Redesigning a nanobody against a viral endonuclease

The target is the crossover junction endodeoxyribonuclease of Sulfolobus islandicus rod-shaped virus 1.

Target sequence: MNIRQSGKYYEYKTLEILEKNGFKALRIPVSGTGKQALPDLIATKNNTIYPIEVKSTSKDVVTVRNFQIEKLFKFCEIFNFCECHPLVTVYYKKYKIVIVYELSQDVRTKEKIKFKYGINS

Starting nanobody, numbered sequentially: EVQLVESGGGLVKPGGSLRLSCAASGFTFSKSDMAWFRQAPGKEREFVSKIDSDGKTDYADSVKGRFTISRDNAKNSLYLQMNSLRAEDTAVYYCARHYFEGHTSRLIWGQGTLVTVSS

Folding the sequences together gives this model.
Amino acid sequence: MNIRQSGKYYEYKTLEILEKNGFKALRIPVSGTGKQALPDLIATKNNTIYPIEVKSTSKDVVTVRNFQIEKLFKFCEIFNFCECHPLVTVYYKKYKIVIVYELSQDVRTKEKIKFKYGINS
Amino acid sequence: EVQLVESGGGLVKPGGSLRLSCAASGFTFSKSDMAWFRQAPGKEREFVSKIDSDGKTDYADSVKGRFTISRDNAKNSLYLQMNSLRAEDTAVYYCARHYFEGHTSRLIWGQGTLVTVSS
Repeated sequence: MNIRQSGKYYEYKTLEILEKNGFKALRIPVSGTGKQALPDLIATKNNTIYPIEVKSTSKDVVTVRNFQIEKLFKFCEIFNFCECHPLVTVYYKKYKIVIVYELSQDVRTKEKIKFKYGINS
Repeated sequence: EVQLVESGGGLVKPGGSLRLSCAASGFTFSKSDMAWFRQAPGKEREFVSKIDSDGKTDYADSVKGRFTISRDNAKNSLYLQMNSLRAEDTAVYYCARHYFEGHTSRLIWGQGTLVTVSS
């Protein structure tokens, strides 16, 4: 109950910041009955499609597992007619800010990746 | 090059006021979300206030009603008016910028300005 509402809240906050920055974006509702791994959001900008995994954390770091990475890349395989770049967005709760990260092909071989927000750099 | 330069820190008695400024250069200030953070000795850096590119503000509960964030896009400047200062407000205060570079985003910091609230 509260976890689902919290995740939905951060997805909508992420949509808001993306649209303010020139993206057209929408949220993909979770169906629970689907066999396909779907991104949390899909966005477009400048002839490019962006499947997005939305994360939030009360810490300075978040871990993204290979399953979450692969589903975005597999989503991109459907769109072979345009550029498609998977993104991870992280809402850092203690800073009330969304950071947007791009995933490169080399992370597909990793079991997990970490995104750390650097306060002292 | 992008620069954020804070000023206005100093020593002030409890109950006093200070106004912090942050001069920004090297980027389109009006399109950036701006924020103030602070870090007290021995503590983690914490959110104080933010103001987005369209002027919407938010505040940490501990400062709400006492601090006011503002921006002047013509002067590329961010401000924090701090009233009714308390000893627990003693910290280094950092100006911060959130912005998009293409399809990714970054948060960058200034060097900070020290505020000491002491009798």

All structures and effects on binding here are a prediction model's informed guesses, not measurements.

The first step changes S to L at position 105, in the nanobody's CDR3 loop, and the prediction flags a possible affinity loss. Both residues pair backbone to backbone with target V100, but serine adds a side-chain hydrogen bond to that backbone. Leucine trades this bond for contact with target V98, apparently a poor exchange. The starting design remains the template, the best design so far.

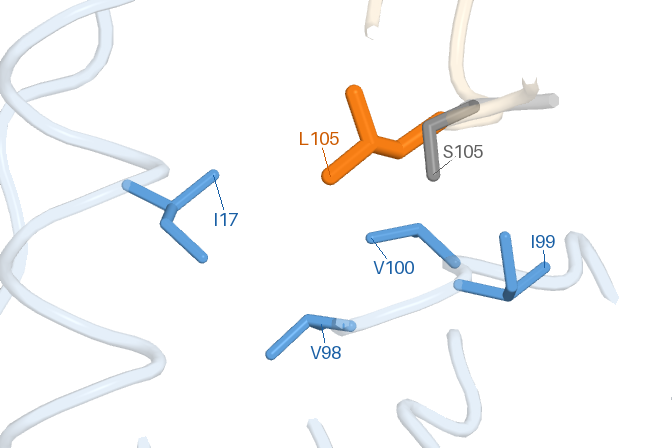
S to L at position 105, with the old side chain gray, the new one orange, and target I17, V98, I99 and V100 blue. Dashes in these pictures mark polar contacts in a single prediction; some don't hold up in repeat predictions, and the text doesn't count them.

With F to M at position 100, also in CDR3, one would expect weaker binding than the template's. Phenylalanine rests against target I17, L18, N21, F23 and V100, a mostly hydrophobic patch. A rigid ring may fill it better than a flexible chain, but the methionine variant cannot be placed reliably, so its contacts are unknown.

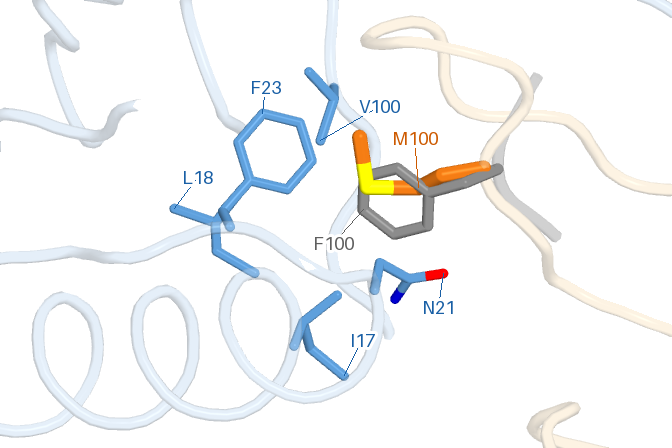
F to M at position 100, with target I17, L18, N21, F23 and V100.

Binding with F to N at position 29 in CDR1, plus R to K at position 106 in CDR3, is predicted to improve. Neither residue at 29 touches the target consistently, and both at 106 only graze target I99, so local contacts don't explain the gain. Elsewhere, binder L107 gains a backbone hydrogen bond to target Y117. Both changes enter the template.

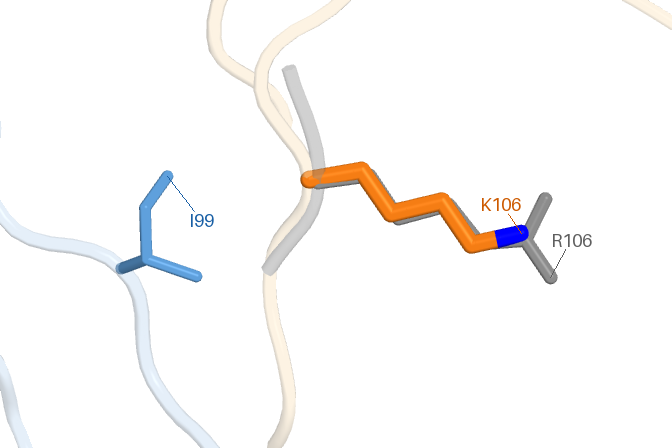
R to K at position 106, with target I99.

In the variant with T to S at position 104, modelled binding is about as strong as the template's. Threonine lies against target Y101 and E102, while serine, a methyl group smaller, just brushes V100 and E102. That CDR3 packing seems dispensable, but a tie leaves the template unchanged.

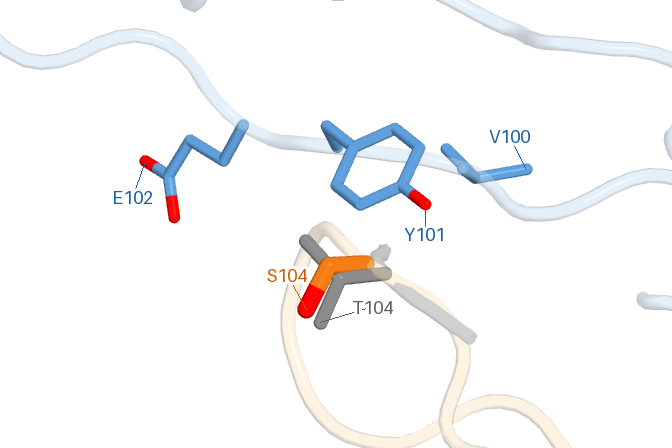
T to S at position 104, with target V100, Y101 and E102.

If we introduce H to P at position 103 together with T to S at position 104, predicted binding stays about level. Proline still touches target Y50 and E102 but lacks histidine's hydrogen bonds to them and its contact with F23. Serine now bonds to the target's E102 backbone, perhaps compensating. Neither change is kept.

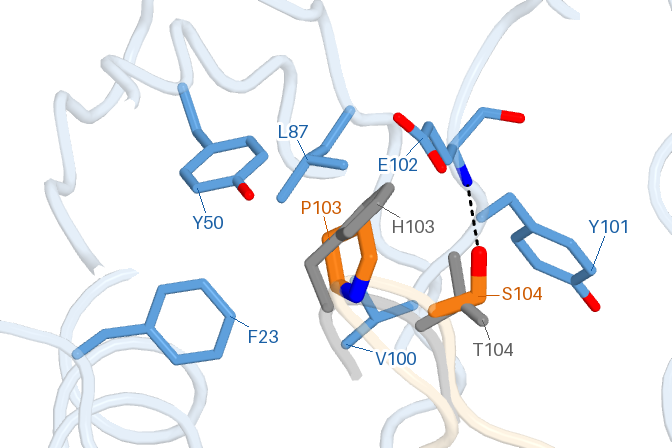
H to P at position 103 and T to S at position 104, with target residues including F23, Y50 and E102.

Relative to the template, D to M at position 58 in CDR2 weakens the predicted association. Aspartate forms a salt bridge with target K96, whereas uncharged methionine can only lean against it. The missing charge pair is a likely cause, though binder E44 also loses its bridge to target K94.

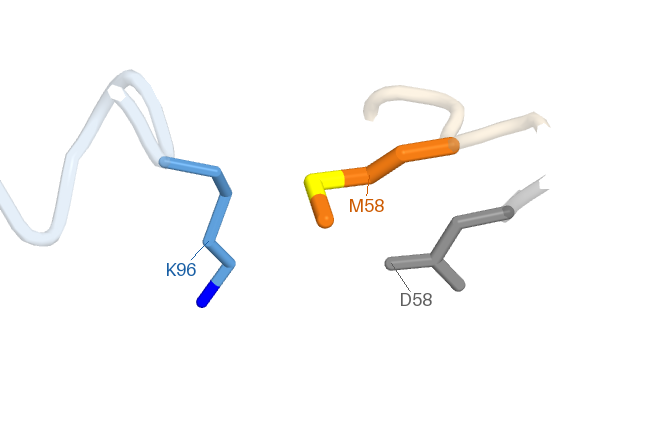
D to M at position 58, with target K96.

Pairing K to S at position 56 in CDR2 with H to P at position 103 is flagged as roughly neutral for predicted affinity. Serine gives up a faint contact with target E16, and proline retains only target Y50. Histidine's hydrogen bonds again look replaceable, and the template stands.

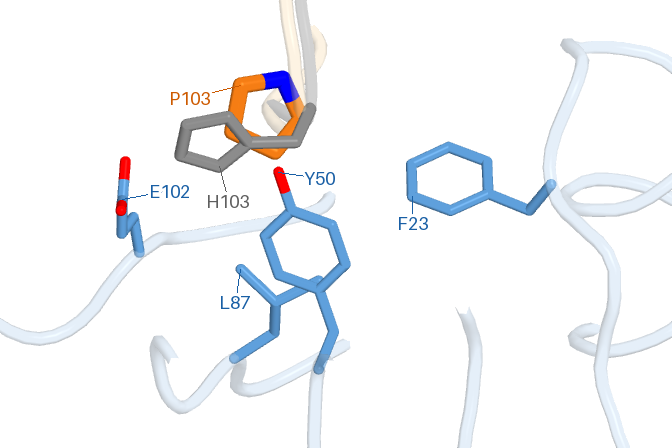
H to P at position 103, with target F23, Y50, L87 and E102.

Given K to Y at position 106, one would expect binding about as tight as the template's. Tyrosine skims target I99 just as lysine does, so its ring appears to find little to grip. Lysine stays.

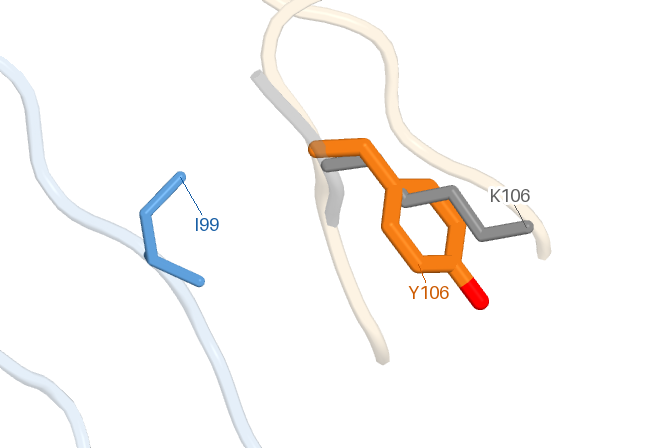
K to Y at position 106, with target I99.

Binding with H to Y at position 98 in CDR3 is predicted to hold. Tyrosine preserves the hydrogen bond to the target's V98 backbone and adds packing against I17, I97 and V98. However, binder T104 loses its hold on target Y101 and E102, which may offset this. The change is not adopted.

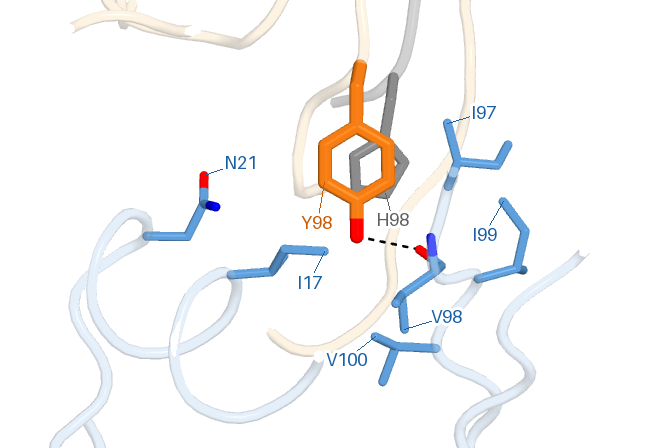
H to Y at position 98, with target residues including I17, I97 and V98.

In the variant with K to R at position 106, computed binding roughly matches the template's. The restored arginine makes only glancing contact with target I99 and N120. Lysine stays, but this reversal suggests that the earlier paired gain owed more to binder N29.

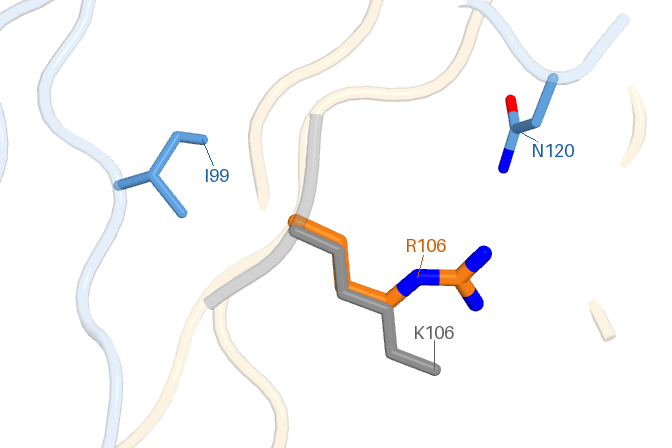
K to R at position 106, with target I99 and N120.

If we introduce I to F at position 108, at the end of CDR3, we can expect steady binding. Isoleucine hardly reaches target Y117, while phenylalanine settles against N120. Meanwhile binder L107 loses its hydrogen bond to target Y117, so the trade looks even and the template is unchanged.

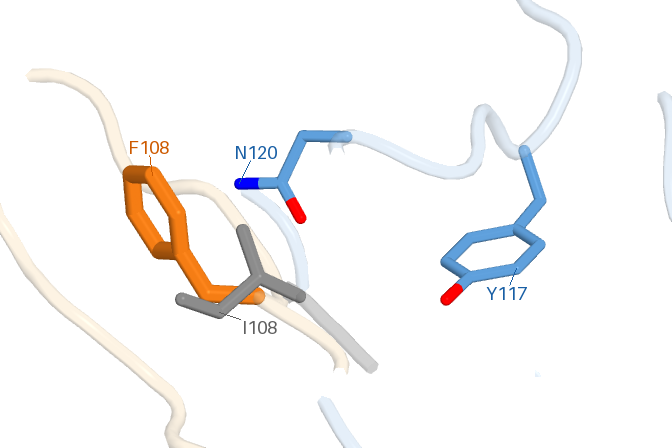
I to F at position 108, with target Y117 and N120.

Relative to the template, K to S at position 56 with T to S at position 104 leaves the predicted association about the same. Binder S56 has no lasting contact, and S104 keeps target Y101 but releases E102. Both smaller side chains seem tolerated, and neither is carried forward.

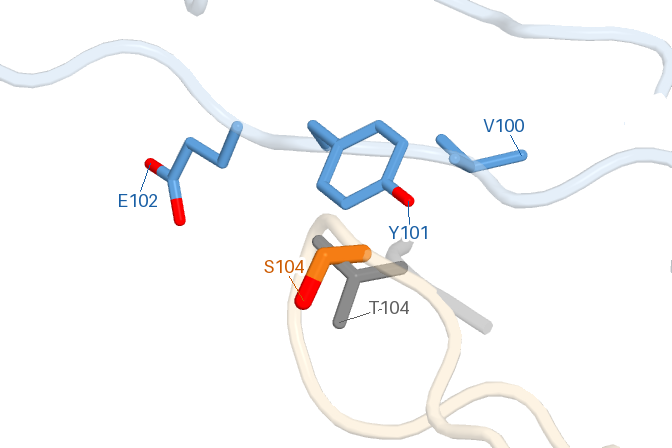
T to S at position 104, with target V100, Y101 and E102.

For D to P at position 58, the prediction flags a large affinity loss. The salt bridge to target K96 disappears, and unlike methionine, proline offers no stable contact in return. Its ring also restricts the backbone and removes an amide hydrogen, which may explain the greater damage.

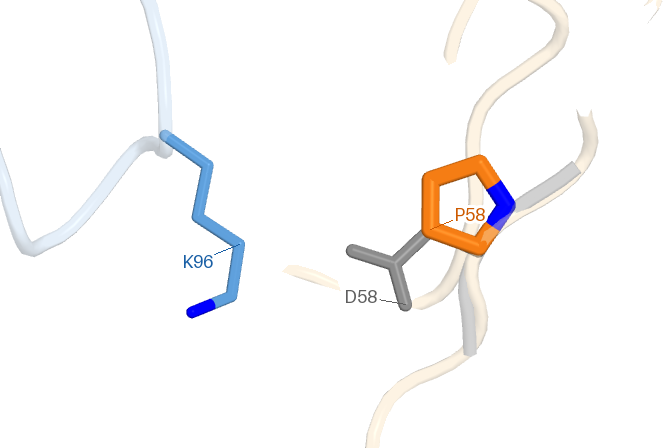
D to P at position 58, with target K96.

With K to S at position 56 alone, one would expect much the same binding as the template's. Losing lysine's marginal contact with target E16 seems to cost little, consistent with both paired steps. The template keeps lysine.

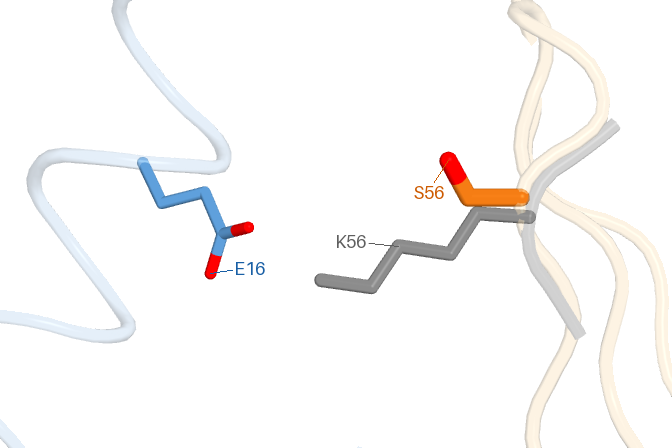
K to S at position 56, with target E16.

Binding with Y to E at position 99 in CDR3 is predicted to improve. Neither side chain has a persistent partner on the target, so contacts don't explain the result. Longer-range attraction to target lysines or a shift in loop shape is possible. E99 joins the template.

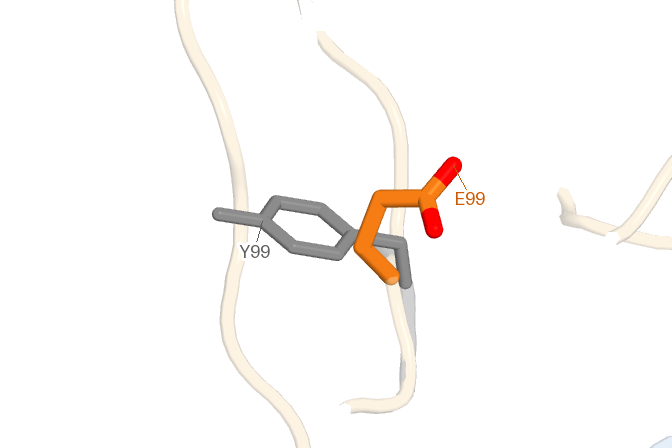
Y to E at position 99, with no target residue near enough to draw.

In the variant with T to N at position 104, modelled binding is stronger than in the updated template. Asparagine replaces packing against target Y101 and E102 with a hydrogen bond to the E102 backbone, a natural partner for its amide. Serine made such a bond alongside binder P103 without a gain, so the bond may not be the whole reason. Binder N29 and K31 also pick up contacts with target K20. N104 is kept.

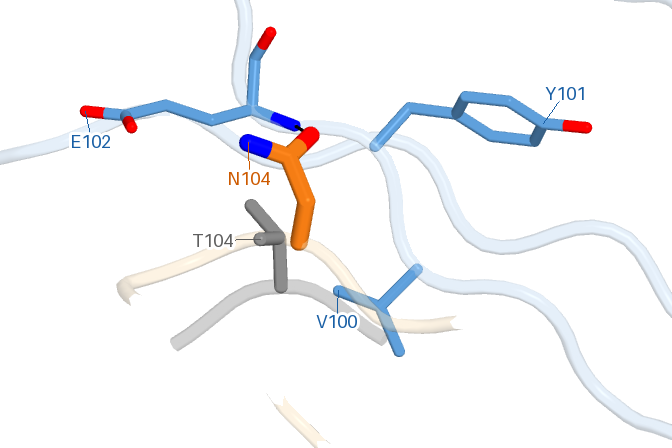
T to N at position 104, with target V100, Y101 and E102.

If we introduce S to L at position 105 into this template, the prediction is looser binding. Leucine reaches target I17 and keeps the backbone pairing with V100, but again loses the side-chain hydrogen bond. The same result in two backgrounds suggests that a small hydroxyl suits this spot better than hydrophobic bulk.

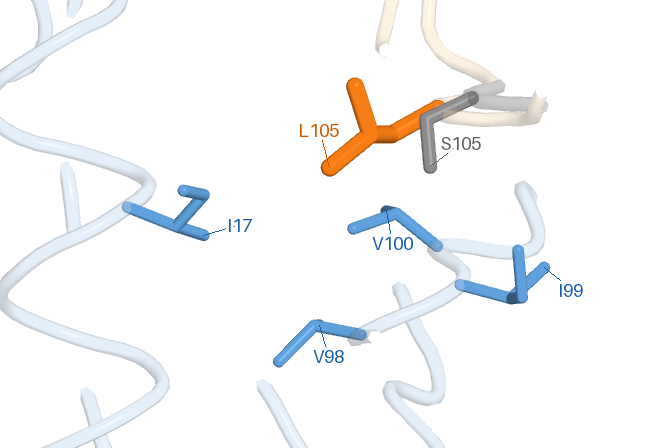
S to L at position 105, with target I17, V98, I99 and V100.

The best design overall carries F to N at position 29, Y to E at position 99, T to N at position 104 and R to K at position 106. It is predicted to bind far better than the start, with a confidently modelled interface.

Final sequence: EVQLVESGGGLVKPGGSLRLSCAASGFTNSKSDMAWFRQAPGKEREFVSKIDSDGKTDYADSVKGRFTISRDNAKNSLYLQMNSLRAEDTAVYYCARHEFEGHNSKLIWGQGTLVTVSS

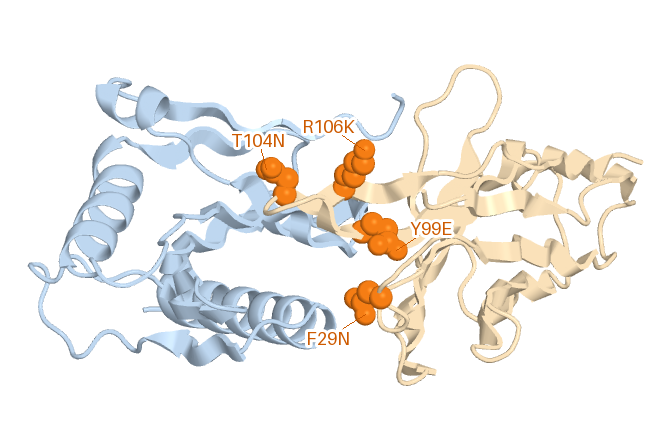
The final complex, with the target pale blue, the binder pale orange and the changed side chains as orange spheres.

The predictions favor a binder whose CDR3 hydrogen-bonds to the target's backbone along one strand: H98 to target V98, a small S105 to target V100, and N104 to target E102. They also favor aromatic F100 against the hydrophobic patch around target F23, and acidic D58 opposite target K96. Binder D52 and D54 pair with target K20, and framework residues F37, F47 and W109 cover target Y95 and I119, though none of these five was varied.

Polar N29 and acidic E99 appear helpful to the binder for less clear reasons, while its positions 56, 98, 103, 106 and 108 tolerate the alternatives tried. The predictions argue against leucine at 105, methionine at 100, and removing the charge at 58, especially with proline.